# Redesigning a minibinder against phosphomannomutase

The target was phosphomannomutase from Halorubraceae.

Target sequence: MTALVAAEGSLAEQVASVTTYPIQRRSIEADDKAAVMERVAETLRDAYDDVTAIDGVRVSTADGWALVRPSGTQPLIRITAEAKTESTADDLLAATVDRVEAARE

Starting binder: NNNGEVLSPAAREARRIRRMVRAIREALRRLRAGEGTIEQVVEAVYFKMAAEADDEAERLENEDLEPNVSLGHLQDLVRLAAAEEAAQ

In silico complex, binder last:
């Protein structure tokens, strides 16, 4: 508390006091990360209007967002999803996981 | 075991707050410069910060360095801070 407040003052207090949105994460094994990421980017652009593919693939929707990034050192694809409710974040994570798993084929 | 030492809860929270404060200040600077809507600016700031944190965590082999910051939370705080500036 004291150290946090002293670091950035009133803004830090505002950050500390605001309820965070649910964030869910999953890692999926993938041997050929580059190939998987390329296929994931293609399928996400087909399915969603707001997709950005810089250092990973990000989708933004009215309900939340999801980000798919390859691990630089491990044979893993990392997936993060955030939404205003835990149920919505879980659903978005699950849908994104399904696409990554499909892309591993 | 302790070479990739996990940050204490307090240290992790302080890092989260510091990152959020920096991101909010950067977003406000871009908004004042007319660089986009709040949503566009916040997303750009957030994902640049997230990518940098991921790169640092992998370089240092330390998972605790990953961004621990909510995009939605950052957007809400930037919206509030921008409204406060406009009211002055």
């Amino acid at each position: 508390m004291t150290a946090l407040v002293a670091a950035e003052g009133s803004l830090a207090e505002q950050v500390a006091s605001v309820t965070t949105y649910p964030i869910q994460r999953r890692s999926i094994e993938a041997d050929d990360k580059a190939a998987v990421m390329e296929r994931v980017a293609e399928t996400l652009r087909d399915a969603y209007d707001d997709v950005t593919a810089i250092d990973g693939v990000r989708v933004s929707t009215a309900d939340g967002w999801a980000l798919v990034r390859p691990s630089g050192t491990q044979p893993l694809i990392r997936i993060t999803a955030e939404a205003k409710t835990e149920s919505t974040a879980d659903d978005l994570l699950a849908a994104t996981v399904d696409r990554v798993e499909a892309a591993r084929e | 075991n302790n070479n990739g030492e996990v940050l204490s809860p307090a240290a992790r929270e302080a890092r989260r707050i510091r990152r959020m404060v920096r991101a909010i200040r950067e977003a406000l600077r871009r908004l004042r410069a007319g660089e986009g809507t709040i949503e566009q600016v916040v997303e750009a700031v957030y994902f640049k910060m997230a990518a940098e944190a991921d790169d640092e965590a992998e370089r240092l082999e330390n998972e605790d360095l990953e961004p621990n910051v909510s995009l939605g939370h950052l957007q809400d705080l930037v919206r509030l801070a921008a409204a406060e500036e406009a009211a002055q």

Every structure and outcome here was inferred from a computer model rather than measured.

## Round 1: E13->A + I24->D + N68->Y

Per the model, E13->A + I24->D + N68->Y probably impaired recognition of the target. The variant could not be placed reliably. The binder's E13 and N68 had made no lasting contacts, but I24, in helix 1, had rested against target L11. A charged aspartate suits such a greasy neighbor poorly, making it the likeliest culprit. The starting design remained the template, the best design so far and the basis for further changes.

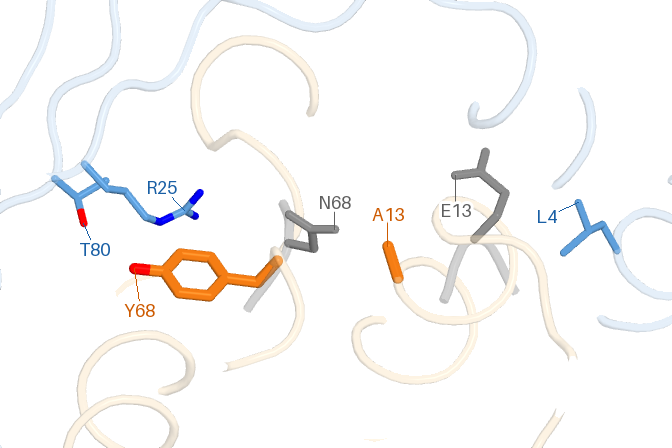
N68->Y and E13->A overlaid on the template's pose near target L4, R25 and T80, with old side chains gray, new ones orange and target residues blue. In every panel, a dashed line is a polar contact in that particular model; some don't hold up in repeat predictions, and the text doesn't count them.

## Round 2: E43->R + L71->K + G72->Y

Within the binder, E43->R + L71->K + G72->Y decreased predicted affinity and left the binding position uncertain. E43, in helix 2, had formed a salt bridge with target R58, so arginine may have turned attraction into repulsion. In helix 3, lysine replaced a leucine that had leaned on target W65, and tyrosine replaced a glycine that made little contact.

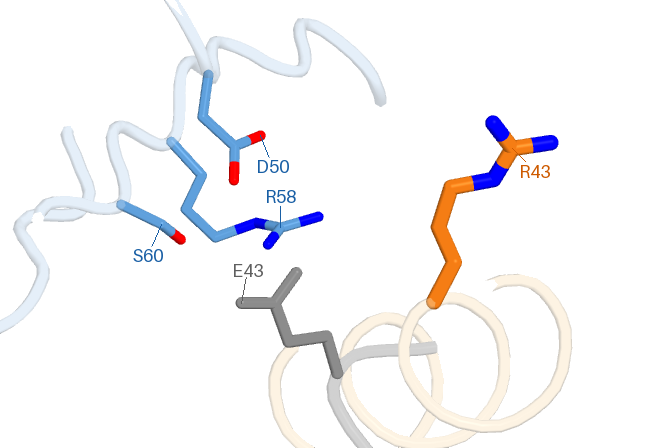
E43->R overlaid on the template's pose, with target D50, R58 and S60.

## Round 3: F47->R + E58->Y + E63->W + L71->I

The F47->R + E58->Y + E63->W + L71->I variant was predicted to perform worse than the template, and no dependable complex emerged. In helix 2, F47 had nestled against target R58, W65 and L67, while E58 had hydrogen-bonded to the target loop at S71 and G72. Putting a positive charge beside R58 or disturbing those bonds could each have hurt.

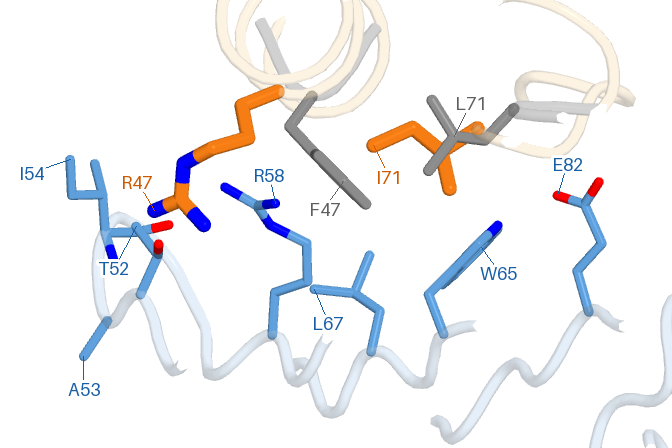
F47->R and L71->I overlaid on the template's pose, near target R58, W65, L67 and E82.

## Round 4: G72->Y

With G72->Y alone, modelled binding appeared greatly enhanced. Glycine, near the start of helix 3, had only grazed target Y21 and E82. Tyrosine lay against both, reached G64, W65, A83 and K84, and hydrogen-bonded to the G64 backbone. Its ring apparently filled space that glycine left empty, which suggests that the other changes caused the loss in round 2. This variant became the template.

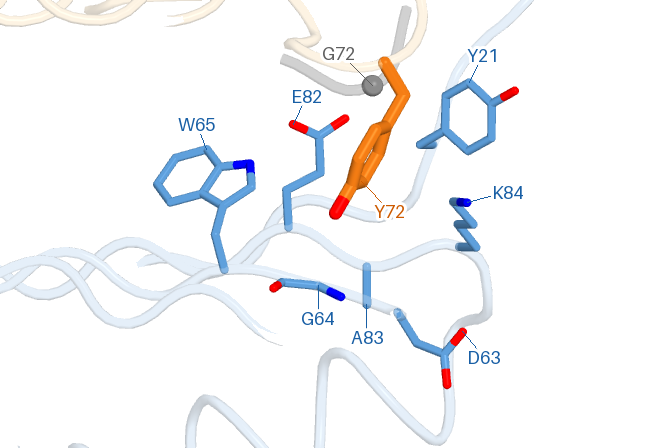
G72->Y among target Y21, D63, G64, W65, E82, A83 and K84.

## Round 5: I24->V + E58->K + L71->K + L77->M

According to the model, I24->V + E58->K + L71->K + L77->M probably impaired recognition severely. Binder positions 24, 71 and 77 kept their partners. K58, however, lost glutamate's hydrogen bonds to target S71, G72 and T73, and the binder's D55 lost its salt bridge to target R69. Lysine's side chain cannot accept hydrogen bonds, which may explain its poor fit to that loop.

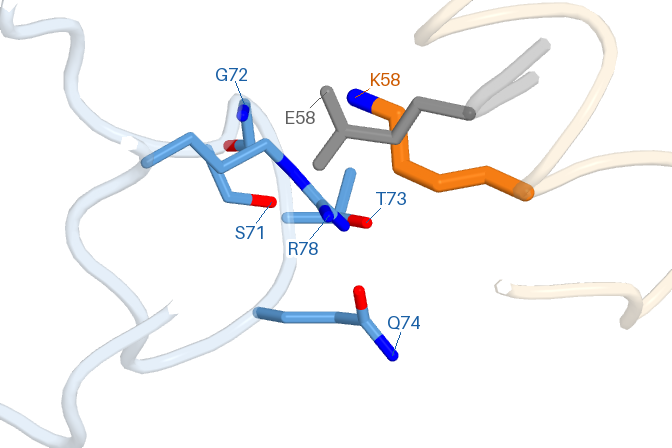
E58->K beside target S71, G72, T73, Q74 and R78.

## Round 6: A51->K + E66->R + P67->F

Together, A51->K + E66->R + P67->F increased the binder's computed affinity. A51 and E66 had hardly reached the target, whereas K51 met target D55 and R66 lay along target R25 and R78. F67 kept proline's backbone hydrogen bond to target R25. The added packing may have outweighed the cost of placing both new positive charges near target arginines, though no single change can be credited. All three were carried forward.

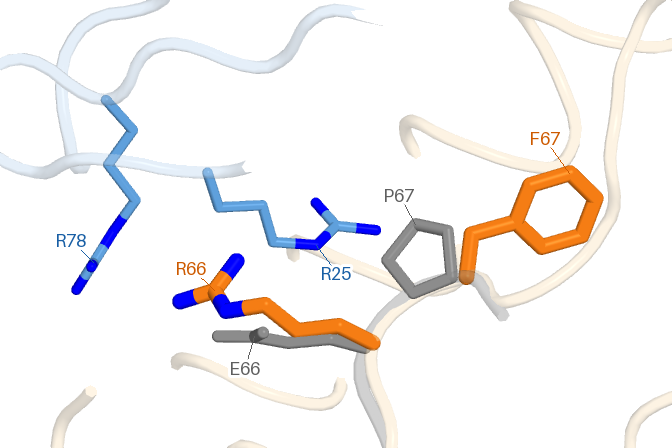
E66->R and P67->F with target R25 and R78.

## Round 7: F67->P + Y72->G + H73->D

Against the target, the F67->P + Y72->G + H73->D variant did worse than the template in the prediction. P67 preserved the backbone bond to target R25, and D73 stayed on target V18 while adding a hydrogen bond to T20. Returning to glycine at 72 removed all of the tyrosine ring's packing, the most plausible cause given round 4.

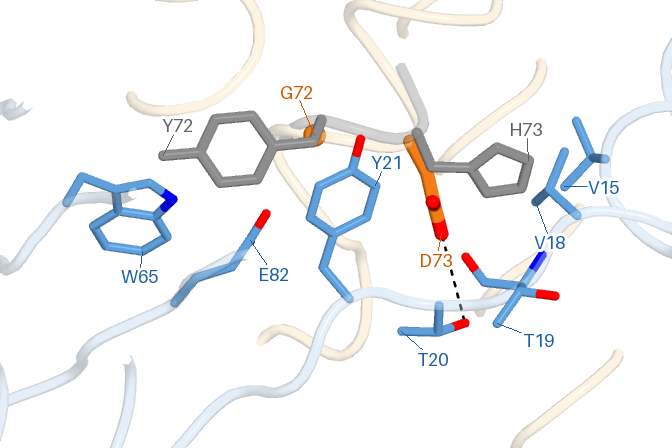
Y72->G and H73->D near target V18, T20, Y21, W65 and E82.

## Round 8: L28->I + E43->Y + K51->D + E84->W

In the presence of L28->I + E43->Y + K51->D + E84->W, predicted binding appeared sharply diminished. D51 gained salt bridges to target R69 and R78, but the binder's D55 lost its own to R69. Y43 could not replace glutamate's bridge to target R58, and the binder's F47 slid off R58 and W65. I28 and W84 made no stable contact. The new charge pairs apparently could not compensate for the disruption along helix 2.

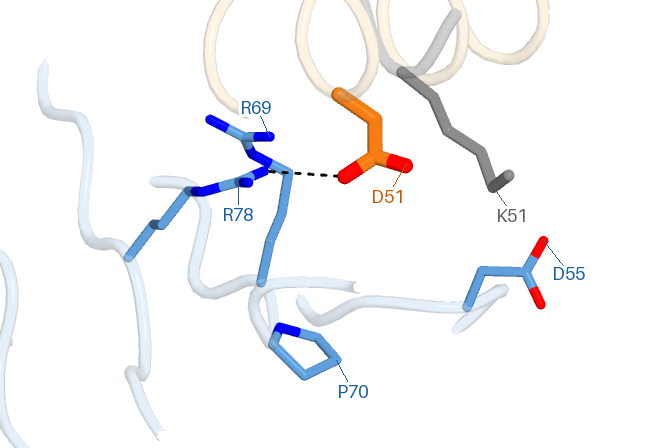
K51->D with target D55, R69, P70 and R78.

## Round 9: I17->V + M20->K + F47->I

The model indicated that I17->V + M20->K + F47->I probably weakened recognition a great deal. The shorter V17 kept target V15 but lost A12 and A16, and I47 touched target L67 instead of R58 and W65. K20 found hydrogen bonds to the target backbone at V15 and S17, and the whole binder shifted. Shrinking hydrophobic side chains on two helices may have loosened its seating.

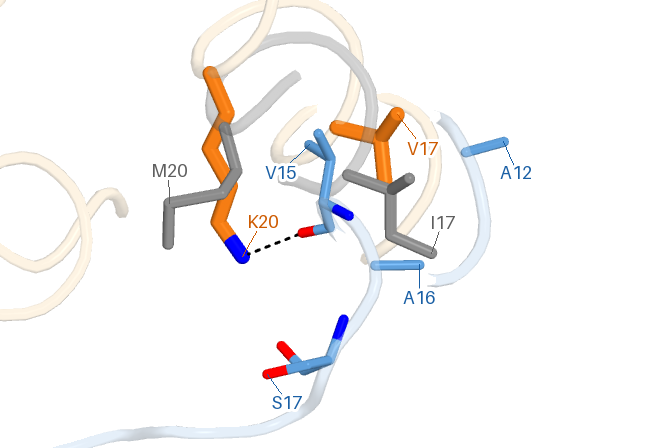
I17->V and M20->K facing target A12, V15, A16 and S17.

## Round 10: L71->Q

On its own, L71->Q decreased the binder's predicted affinity. Glutamine kept the backbone hydrogen bond to target E82 and lay against W65, so the contacts do not explain the loss. One possibility is that a polar amide pays a penalty for shedding water that leucine avoids.

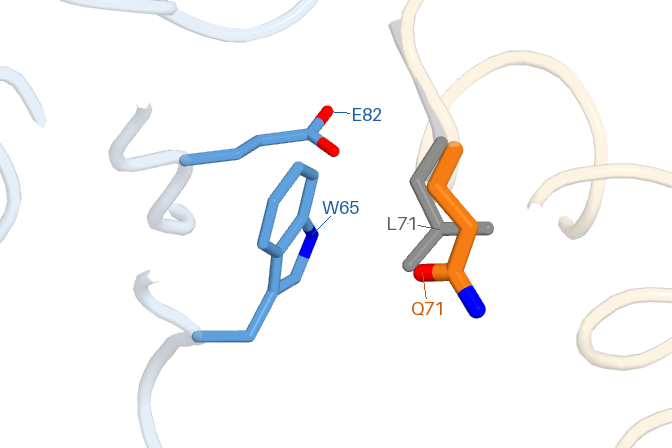
L71->Q beside target W65 and E82.

## Round 11: R25->F + L28->F + Y46->L + E58->M

The R25->F + L28->F + Y46->L + E58->M variant was computed to perform far worse than the template. Both new phenylalanines on helix 1 reached target L4. However, L46 lost tyrosine's contact with target W65, and M58 gave up the hydrogen bonds to the target's S71–T73 loop and a salt bridge to R78. The extra hydrophobic contact seemingly counted for less than these losses.

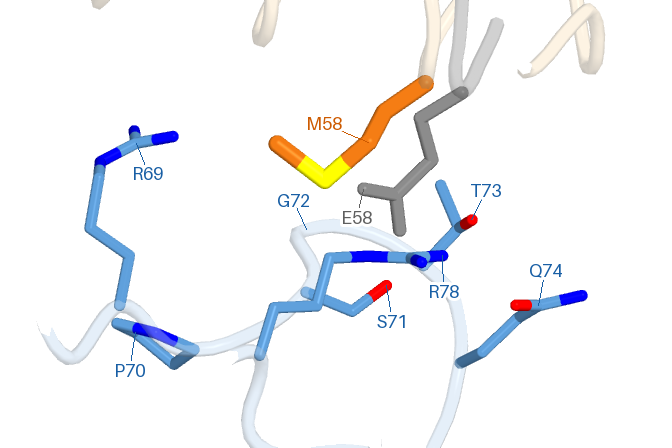
E58->M near target R69, S71, G72, T73 and R78.

## Round 12: M49->H + D64->A + H73->Q + A81->R

With M49->H + D64->A + H73->Q + A81->R, binding appeared enhanced in the model. H49 and A64 had no consistent target partners, so the gain probably came from helix 3. Where histidine had simply rested on target V18, Q73 hydrogen-bonded to the V15 and V18 backbones and touched T19 and T20. R81, much longer than alanine, reached target L11 and hydrogen-bonded to Q14. All four changes entered the template.

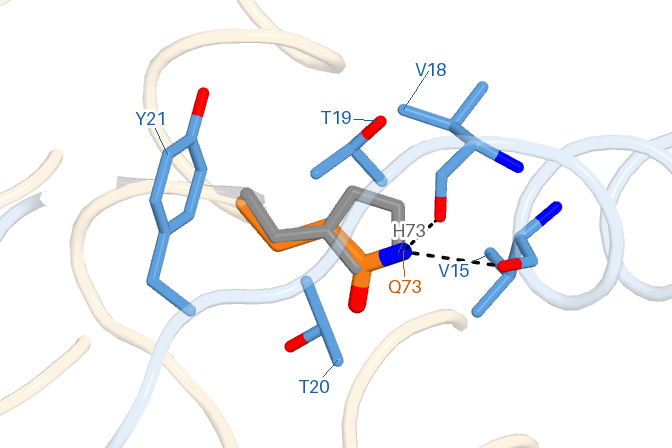
H73->Q with target V15, V18, T19, T20 and Y21.

## Round 13: M20->F

Per the model, M20->F probably impaired recognition of the target. Phenylalanine sat on target V15 as methionine had, but the binder's I17, one helical turn away, lost contact with V15 and A16. The rigid ring may have crowded a patch that flexible methionine could share.

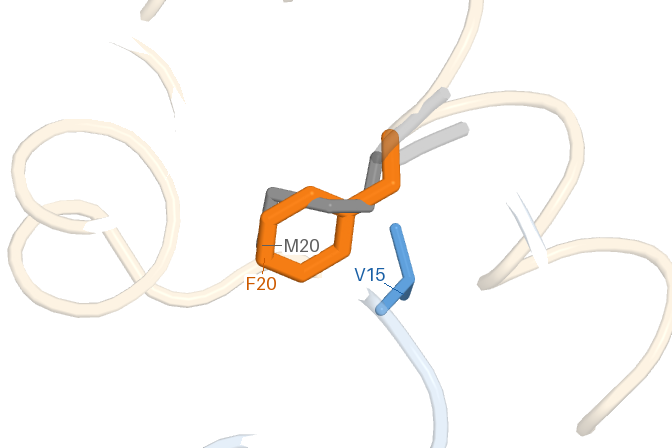
M20->F against target V15.

## Round 14: M20->L + E58->K + Y72->F + Q73->R

The combination M20->L + E58->K + Y72->F + Q73->R greatly decreased expected affinity. L20 still touched target V15, but the other changes all removed hydrogen bonds. K58 lost those to the target's S71–T73 loop, along with the R78 salt bridge. F72, lacking a hydroxyl, no longer bonded to target G64, and R73 gave up the backbone of target V15 and V18. Packing alone apparently could not replace these polar links.

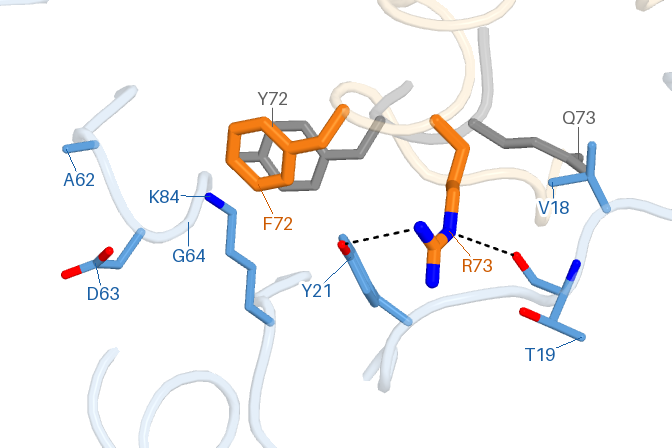
Y72->F and Q73->R near target V18, Y21, D63, G64 and K84.

## Round 15: E43->Y + E58->T + R81->W

In the prediction, the E43->Y + E58->T + R81->W variant fared far worse than the template. W81 preserved the contacts with target L11 and Q14, so suspicion fell on the lost glutamates. Y43 touched target R58 without pairing with its charge. The short T58 let go of target S71–T73, touching Q74 instead and holding R78 by a hydrogen bond rather than a salt bridge.

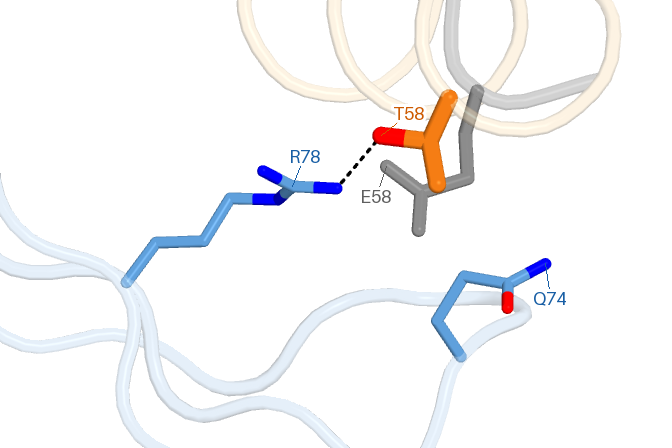
E58->T with target Q74 and R78, the template overlaid on the variant's pose.

## Round 16: Y46->I + K51->E + D54->L

In the presence of Y46->I + K51->E + D54->L, modelled binding appeared much diminished, and no trustworthy arrangement was found. Y46 had rested on target W65, and K51 on target D55, which glutamate might repel. Leucine at 54 also put a nonpolar group near target R25 and R69. Any of these could have contributed.

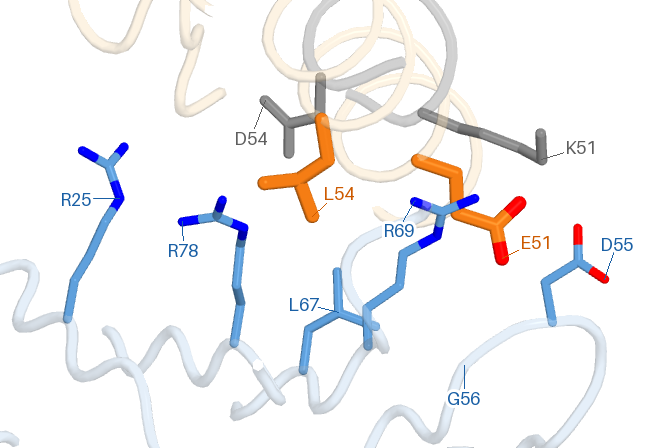
K51->E and D54->L overlaid on the template's pose, near target R25, D55, R69 and R78.

## The final design

The best design came from round 12 and was predicted to bind far better than the starting one, with a confidently modelled interface. It carried M49->H + A51->K + D64->A + E66->R + P67->F + G72->Y + H73->Q + A81->R.

Final binder: NNNGEVLSPAAREARRIRRMVRAIREALRRLRAGEGTIEQVVEAVYFKHAKEADDEAERLENEALRFNVSLYQLQDLVRLRAAEEAAQ

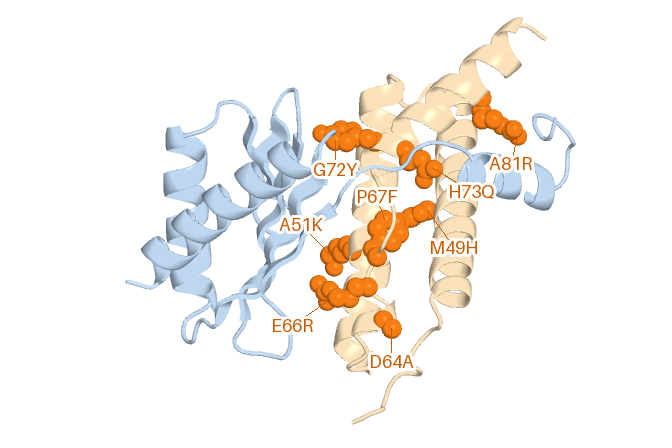
The final complex, with the target pale blue, the binder pale orange and side chains that differ from the start as orange spheres.

## What this target wants

On binder helix 3, the predictions favor tyrosine at 72, the only gain traced to a single change. Its ring packs among target Y21, W65 and K84, and it hydrogen-bonds to the G64 backbone. Leucine is preferred over glutamine at 71. Long hydrogen-bonding side chains, Q73 and R81, also look useful, though they arrived together.

On helix 2, the predictions favor glutamate at 43 for target R58, and at 58 for the target's S71–T73 loop and R78. Aromatic rings at 46 and 47 suit the surface around target W65. Every variant that replaced one of these four residues lost ground, although always alongside other changes.

On helix 1, they favor hydrophobic side chains of the original size at 17, 20, 21 and 24, facing target L11, A12, V15 and A16.

The results argue against putting charges or a bulky ring into that patch, and against trading established hydrogen bonds for more hydrophobic contact. Charge matching alone was a poor guide: the favored design kept K51 and R66 near target arginines, while both variants with an acid at 51 were predicted to bind far worse.